User: The target is a winged helix-turn-helix transcriptional regulator from Belliella kenyensis.

Target sequence: MKSNHGHFKIQSNWISYNDTQKKILQHLFYHNQATISELVEVTGINDKTVRLYLNQFIDNEKVIDRLSDKQRDKNAKYAFKKL

Starting nanobody, numbered sequentially: QVQLQESGGGLVMTGGSLRLSCAVSGRTSSIAAVAWFRQAPGKEREFVSGMLWNVAFAYSADSVKDRFTISRDKTKNTVYLQMNSLKPEDTAVYYCAAKRKGRDPFDFSLSAYNYWGQGTQVTVSS

In silico complex, binder last:
């Protein structure tokens, strides 16, 4: 992803996302941020699958940030990249 | 109440570029998402490109994803559509549309958008 201040080019695969992936993104949009535990509760899906989807959003789609300085932070929050 | 005003349409040759603008005014704190749609003569209005209002998420239809880029100027409530490598099949009236908070921000269907501009004509000639 290439980004200038106030401008960027992103192509999301929204049409191919499953219901759980959409639920994660919808929750993050309306609540600004969430932990893994919160997303597990909202989706009803195990933490391994939630982590997999978040990593895809971070690494592949480049639409989500992980808000933590630590590699292993169980309280890390995840949020949409801000404009 | 939210008002949308498109501008920047016109006549351009195949291979050319245009940038459309959508000035968004009124109660903009109530907006979740903005998108561009287009309607060619004899066709139904179709989604072109959309973005969430304050976060880095944008989605473009496959037919334009490599050529069109949606963006927003954070210092103005203006949404842009940069259209490059234009083709005659891009000829259409282009509409800006906005969606209220509380609606599914990821529903890109026509019925999901609450507010509409009047449209701006883009004509791409051979």

Reply: All structures and effects described here come from computational prediction, not measurement, and real binding may differ.

User: I need a binder at least as good as the starting parent. Does the nanobody with p.Val55Ala and p.Phe57Gln clear that bar?

Reply: No, it is predicted to fall far short. In the parent's CDR2, Val55 rests against target Phe80, and Phe57 against target Ser12, Trp14, Val63 and Phe80. The variant has no reliable pose. Both substitutions remove nonpolar surface, which probably matters on this hydrophobic patch.

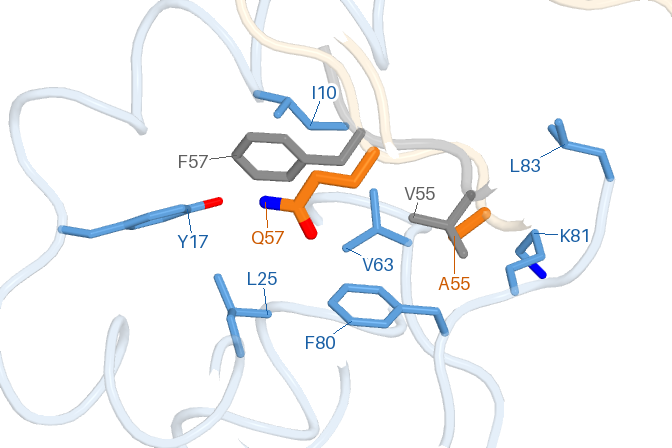
The p.Phe57Gln and p.Val55Ala sites near target Val63 and Phe80, with old side chains gray, new ones orange and target residues blue. In every panel, a dashed line is a polar contact in that particular model; only those that persist from model to model count as bonds in the text.

User: Do p.Asn54Asp and p.Phe106Tyr together improve or worsen binding?

Reply: They worsen predicted binding. Asn54 in CDR2 makes a backbone hydrogen bond with target Leu83, while Phe106 in CDR3 nestles among target Trp14, Leu25, Gln26 and Phe80. The variant cannot be placed confidently. Either the new charge or a hydroxyl in largely nonpolar surroundings could be responsible.

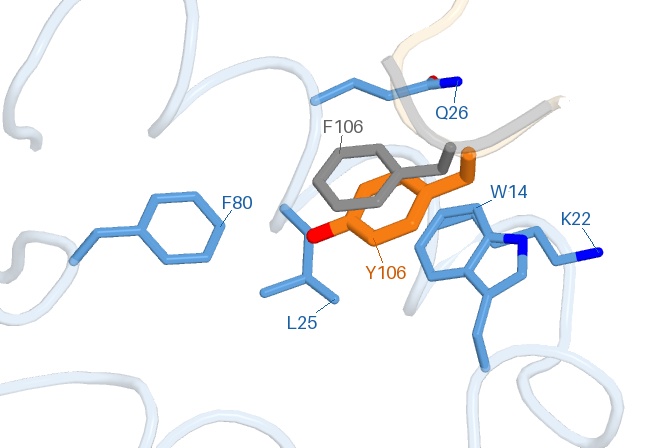
The p.Phe106Tyr site, overlaid on the parent's pose, with target Trp14, Leu25 and Phe80.

User: Where does p.Asp104Glu land relative to the parent?

Reply: On par in the prediction, so the parent stays. Asp104 in CDR3 hydrogen-bonds to target Gln26, whereas the longer glutamate reaches target Tyr30. Trading partners seems to gain little, even with new contacts to target Gly6 and Ile10 elsewhere.

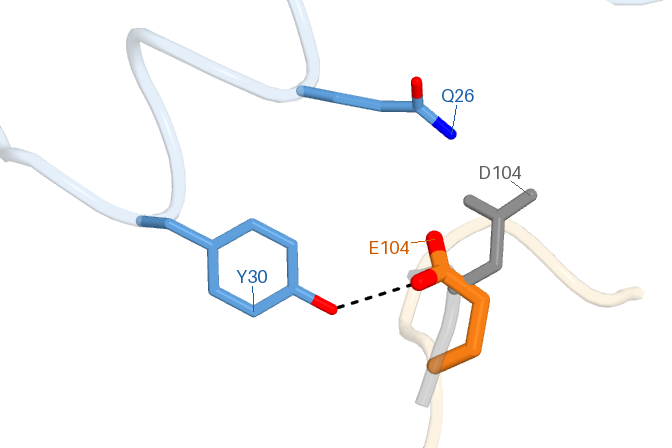
The p.Asp104Glu site with target Gln26 and Tyr30.

User: Does a variant with p.Ala58Asp and p.Phe106Pro at least match the parent?

Reply: No, it is expected to be far weaker. The backbone of Ala58 in CDR2 hydrogen-bonds with target Ser12, and that of Phe106 with target Trp14. No dependable pose remains. Proline lacks both an aromatic ring and a backbone NH, a plausible cost, though the aspartate may contribute.

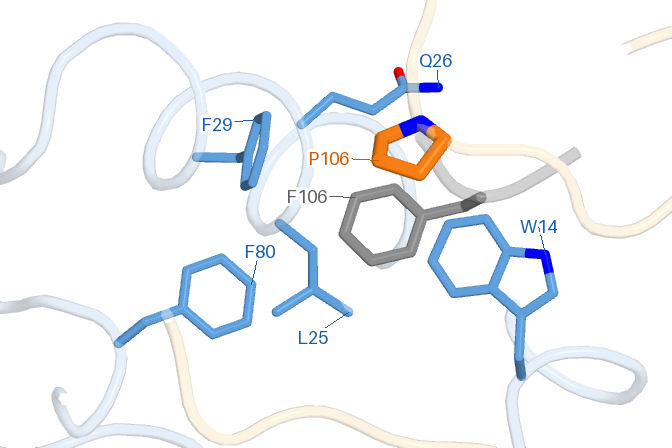
The p.Phe106Pro site, overlaid on the parent's pose, with target Trp14, Phe29 and Phe80.

User: Do p.Phe57Ser and p.Asp104Gln help or hurt?

Reply: They hurt predicted binding badly, leaving the pose uncertain. Serine is too small to replace Phe57 against target Trp14 and Phe80. Glutamine removes the charge from Asp104, the partner of target Gln26, so the loss cannot be assigned to either alone.

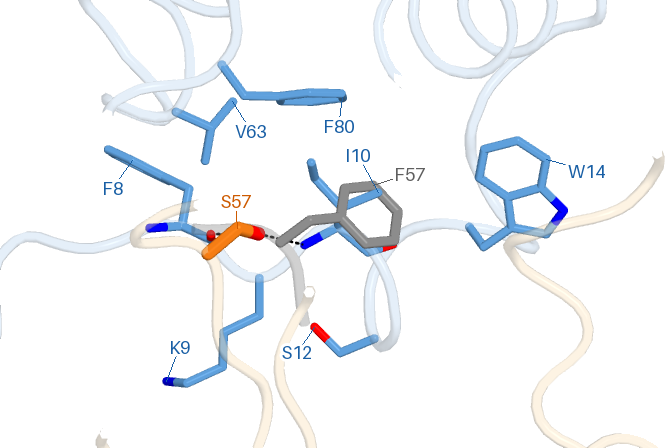
The p.Phe57Ser site with target Ser12, Trp14, Val63 and Phe80.

User: Where does the variant with p.Leu52Tyr and p.Ala56Leu land?

Reply: Below the parent, by prediction. In CDR2, Leu52 touches target Phe29, while Ala56 fits against target Phe8, Ile10 and Lys81 and shares a backbone hydrogen bond with that lysine. The variant finds no convincing pose, perhaps because one or both larger side chains crowd the interface.

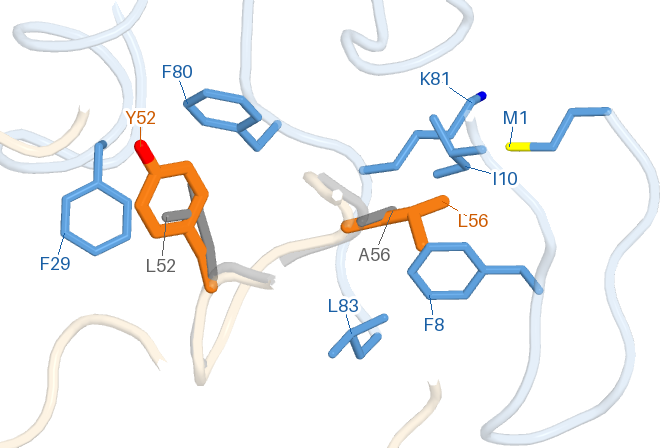
The p.Ala56Leu and p.Leu52Tyr sites, overlaid on the parent's pose, with target Ile10, Phe29 and Lys81.

User: Is p.Ala58Glu at least as good as the parent?

Reply: Yes, it is predicted to match the parent, which stays. The backbone bond to target Ser12 disappears, and Glu58 has no stable partner. The pose shifts, giving up framework contacts with target His7 and Lys9 but bringing binder Met51 against target Leu83, which may compensate.

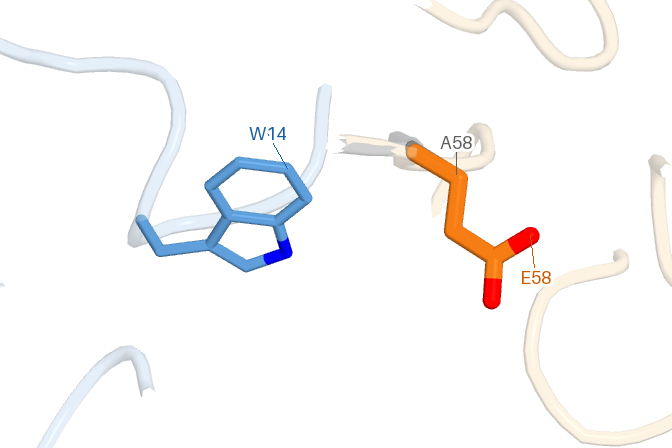
The p.Ala58Glu site near target Trp14, with the parent overlaid on the new pose.

User: Does p.Val55Ile improve or worsen binding?

Reply: It worsens modelled binding. Ile55 keeps valine's contact with target Phe80 and adds target Phe29, but binder Phe106 loses touch with target Leu25 and Phe80. The extra methyl group may nudge that ring aside, so a local gain costs packing nearby.

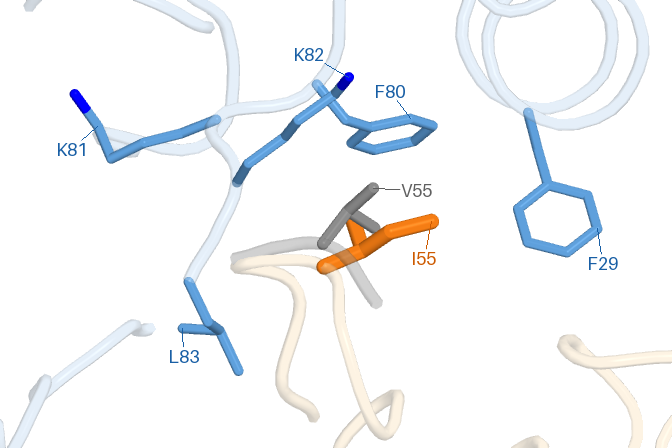
The p.Val55Ile site with target Phe29 and Phe80.

User: Where do p.Ala32Asn and p.Ala58Ser together leave the design?

Reply: Above the parent in the prediction, so this becomes the new parent. Asn32 in CDR1 touches target Phe29 as alanine did, and Ser58 keeps the backbone bond to target Ser12. These unchanged contacts do not explain the gain or show which substitution supplies it.

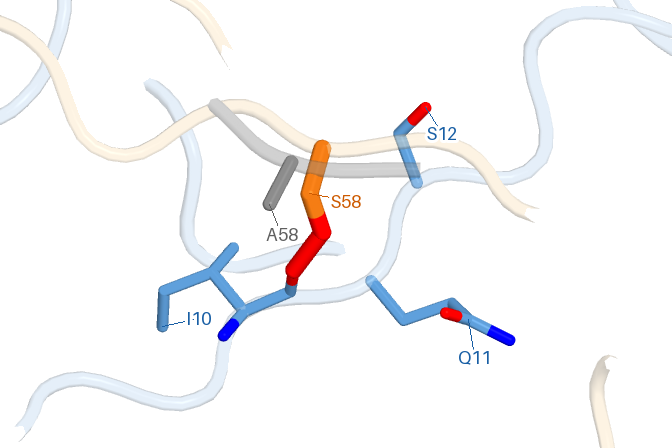
The p.Ala58Ser site with target Ile10, Gln11 and Ser12.

User: Does p.Ser58Glu hold up against this parent?

Reply: No, it is predicted to fall short. Glutamate again loses the backbone bond to target Ser12, although binder Phe57 picks up target Tyr17. It was neutral in place of alanine, so the drop may reflect losing a benefit of serine, or lacking the earlier compensating shift.

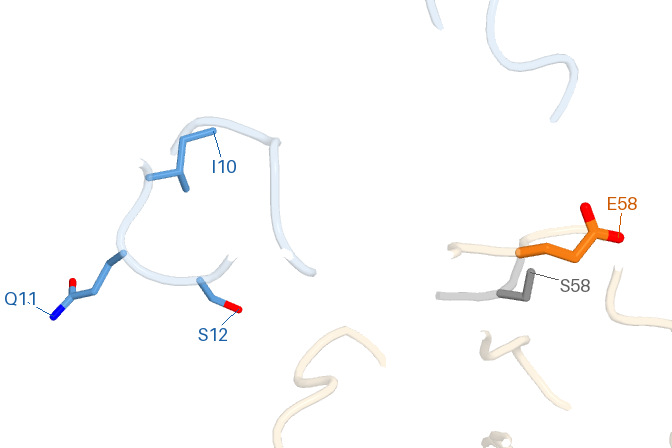
The p.Ser58Glu site with target Gln11 and Ser12.

User: Does p.Tyr113Met strengthen or weaken binding?

Reply: Neither; it looks neutral in the prediction and is not kept. Neither side chain at this CDR3 position touches the target consistently. Binder Pro105 loses target Tyr30 and binder Phe108 loses target Trp14, apparently at little cost.

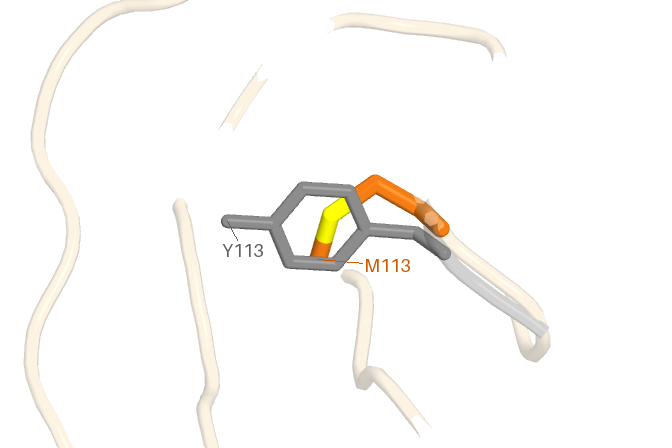
The p.Tyr113Met site, with no target residue close enough to draw.

User: Where does p.Ala56Val land?

Reply: Above the parent in predicted binding, and it is carried forward. Val56 retains the backbone bond and packing with target Lys81 and also reaches target Leu83. A compact branched side chain probably fills spare room without disturbing the backbone pairing.

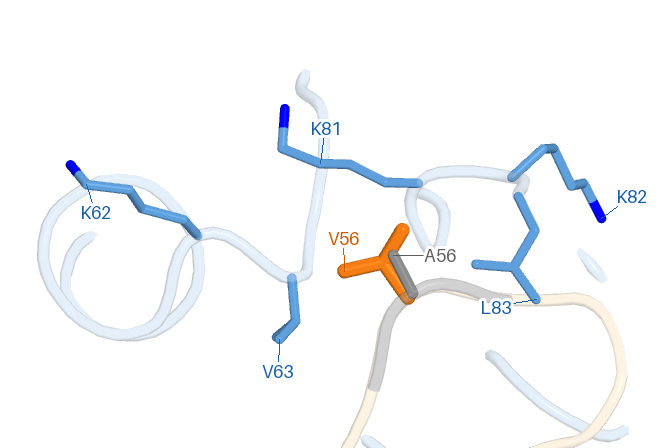
The p.Ala56Val site near target Lys81 and Leu83, with the parent overlaid on the new pose.

User: Do p.Asp104Glu and p.Tyr113Met together clear the bar?

Reply: Yes, the variant is predicted to surpass the parent, and replaces it. Asp104 only grazes target Gln26 and Tyr30 in this parent, whereas Glu104 lies against Gln26 and hydrogen-bonds to it. Met113 remains without a steady contact. Binder Ser60 gains a backbone bond to target Gln11, while Phe108 loses target Trp14. Glutamate's reach may help, but each substitution alone was neutral in an earlier parent, so neither gets sole credit.

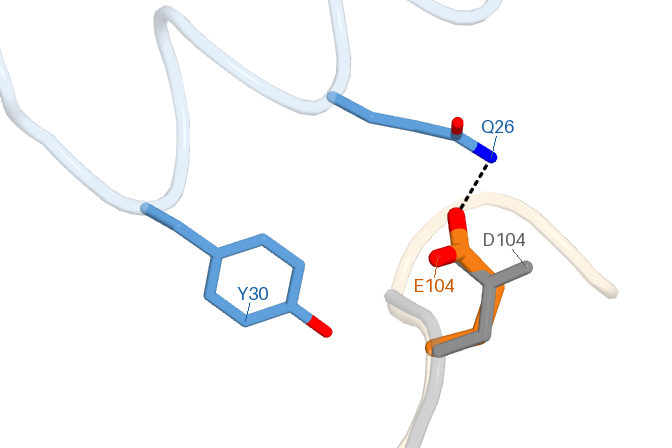
The p.Asp104Glu site beside target Gln26 and Tyr30.

User: Do p.Asn32Leu and p.Phe106Leu improve or worsen binding?

Reply: They greatly worsen predicted binding. Leu32 packs against target Phe29 and Tyr30, where asparagine only brushed Phe29. Leu106 keeps target Trp14 and Phe29 and makes a backbone bond to target Gln26, but loses Leu25 and Phe80. Hydrogen bonds from binder Ser60 and Phe68 to target Gln11 also vanish. Leucine may underfill the ring's pocket, though Leu32 could share the blame.

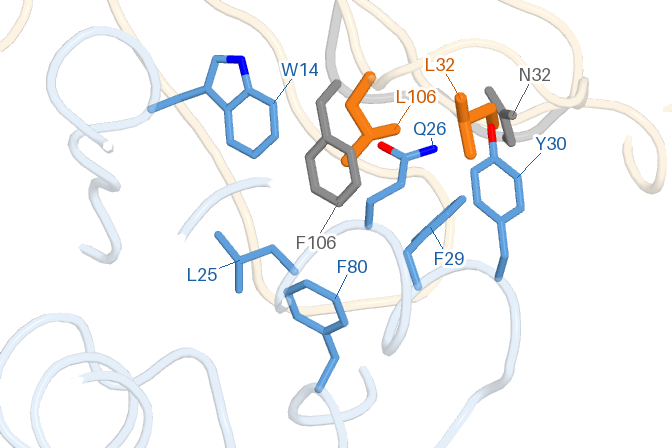
The p.Phe106Leu and p.Asn32Leu sites with target Trp14, Leu25, Phe29 and Phe80.

User: Where does p.Phe57Leu stand against the parent?

Reply: Far below it in the prediction. Phe57 lies against target Ser12, Trp14 and Phe80, while Leu57 reaches only Val63 and Phe80. The pose shifts, separating binder Ser60 from target Gln11 and binder Phe106 from target Phe80. This single substitution suggests that hydrophobicity is not enough, and that the broad, flat ring matters.

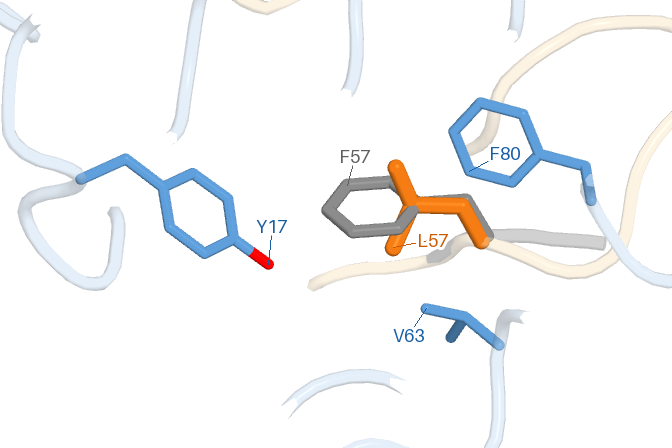
The p.Phe57Leu site near target Val63 and Phe80, with the parent overlaid on the new pose.

User: Is the variant with p.Phe57Asp and p.Phe106Ala at least as good as the parent?

Reply: No, it is expected to be far worse and has no trustworthy pose. Both rings that pack against target Trp14 and Phe80 are gone. Alanine probably leaves a gap, and aspartate brings a charge to a nonpolar surface.

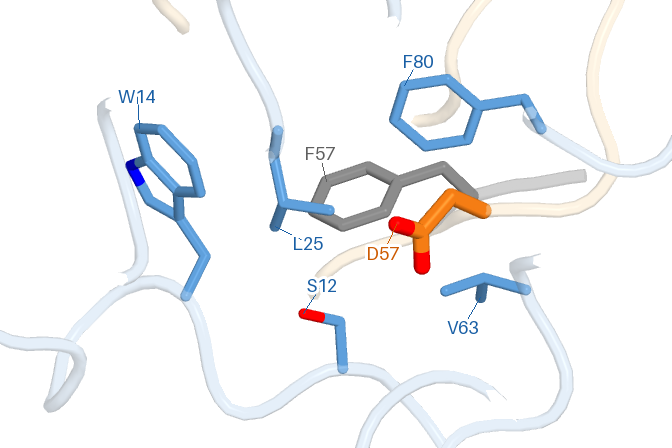
The p.Phe57Asp site, overlaid on the parent's pose, with target Ser12, Trp14 and Phe80.

User: Which design is best overall?

Reply: The one carrying p.Ala32Asn, p.Ala56Val, p.Ala58Ser, p.Asp104Glu and p.Tyr113Met. It is predicted to bind far better than the start, with a confidently modelled interface.

Its sequence is: QVQLQESGGGLVMTGGSLRLSCAVSGRTSSINAVAWFRQAPGKEREFVSGMLWNVVFSYSADSVKDRFTISRDKTKNTVYLQMNSLKPEDTAVYYCAAKRKGREPFDFSLSAMNYWGQGTQVTVSS

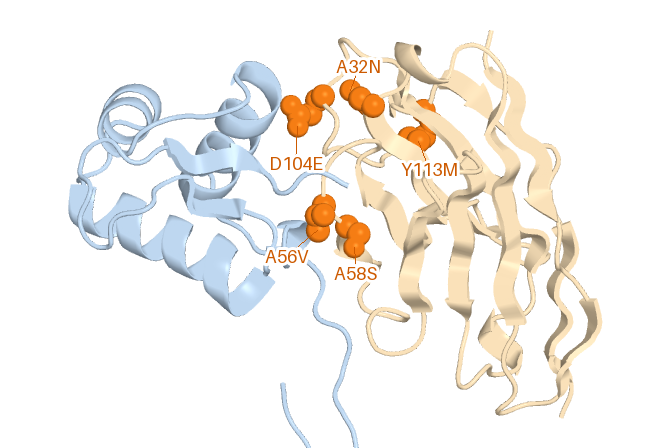
The final complex, with the target pale blue, the binder pale orange and side chains that differ from the start as orange spheres.

User: What does this target want from a binder?

Reply: The predictions favor phenylalanine at binder positions 57 and 106, covering the hydrophobic surface around target Trp14, Leu25, Phe29 and Phe80. Every round replacing either fared worse, though only position 57 was changed alone. Leu52 and Pro105 add packing against target Phe29.

They also favor CDR2 backbone bonds from positions 54, 56 and 58 to target Leu83, Lys81 and Ser12, with compact side chains: valine at 55 and 56, and serine at 58, which arrived alongside Asn32. At the polar edges, the best design pairs Glu104 with target Gln26, and framework Ser60 and Phe68 with target Gln11.

The predictions argue against shrinking either ring or making it polar, adding bulk at 55, and replacing Ser58 with glutamate.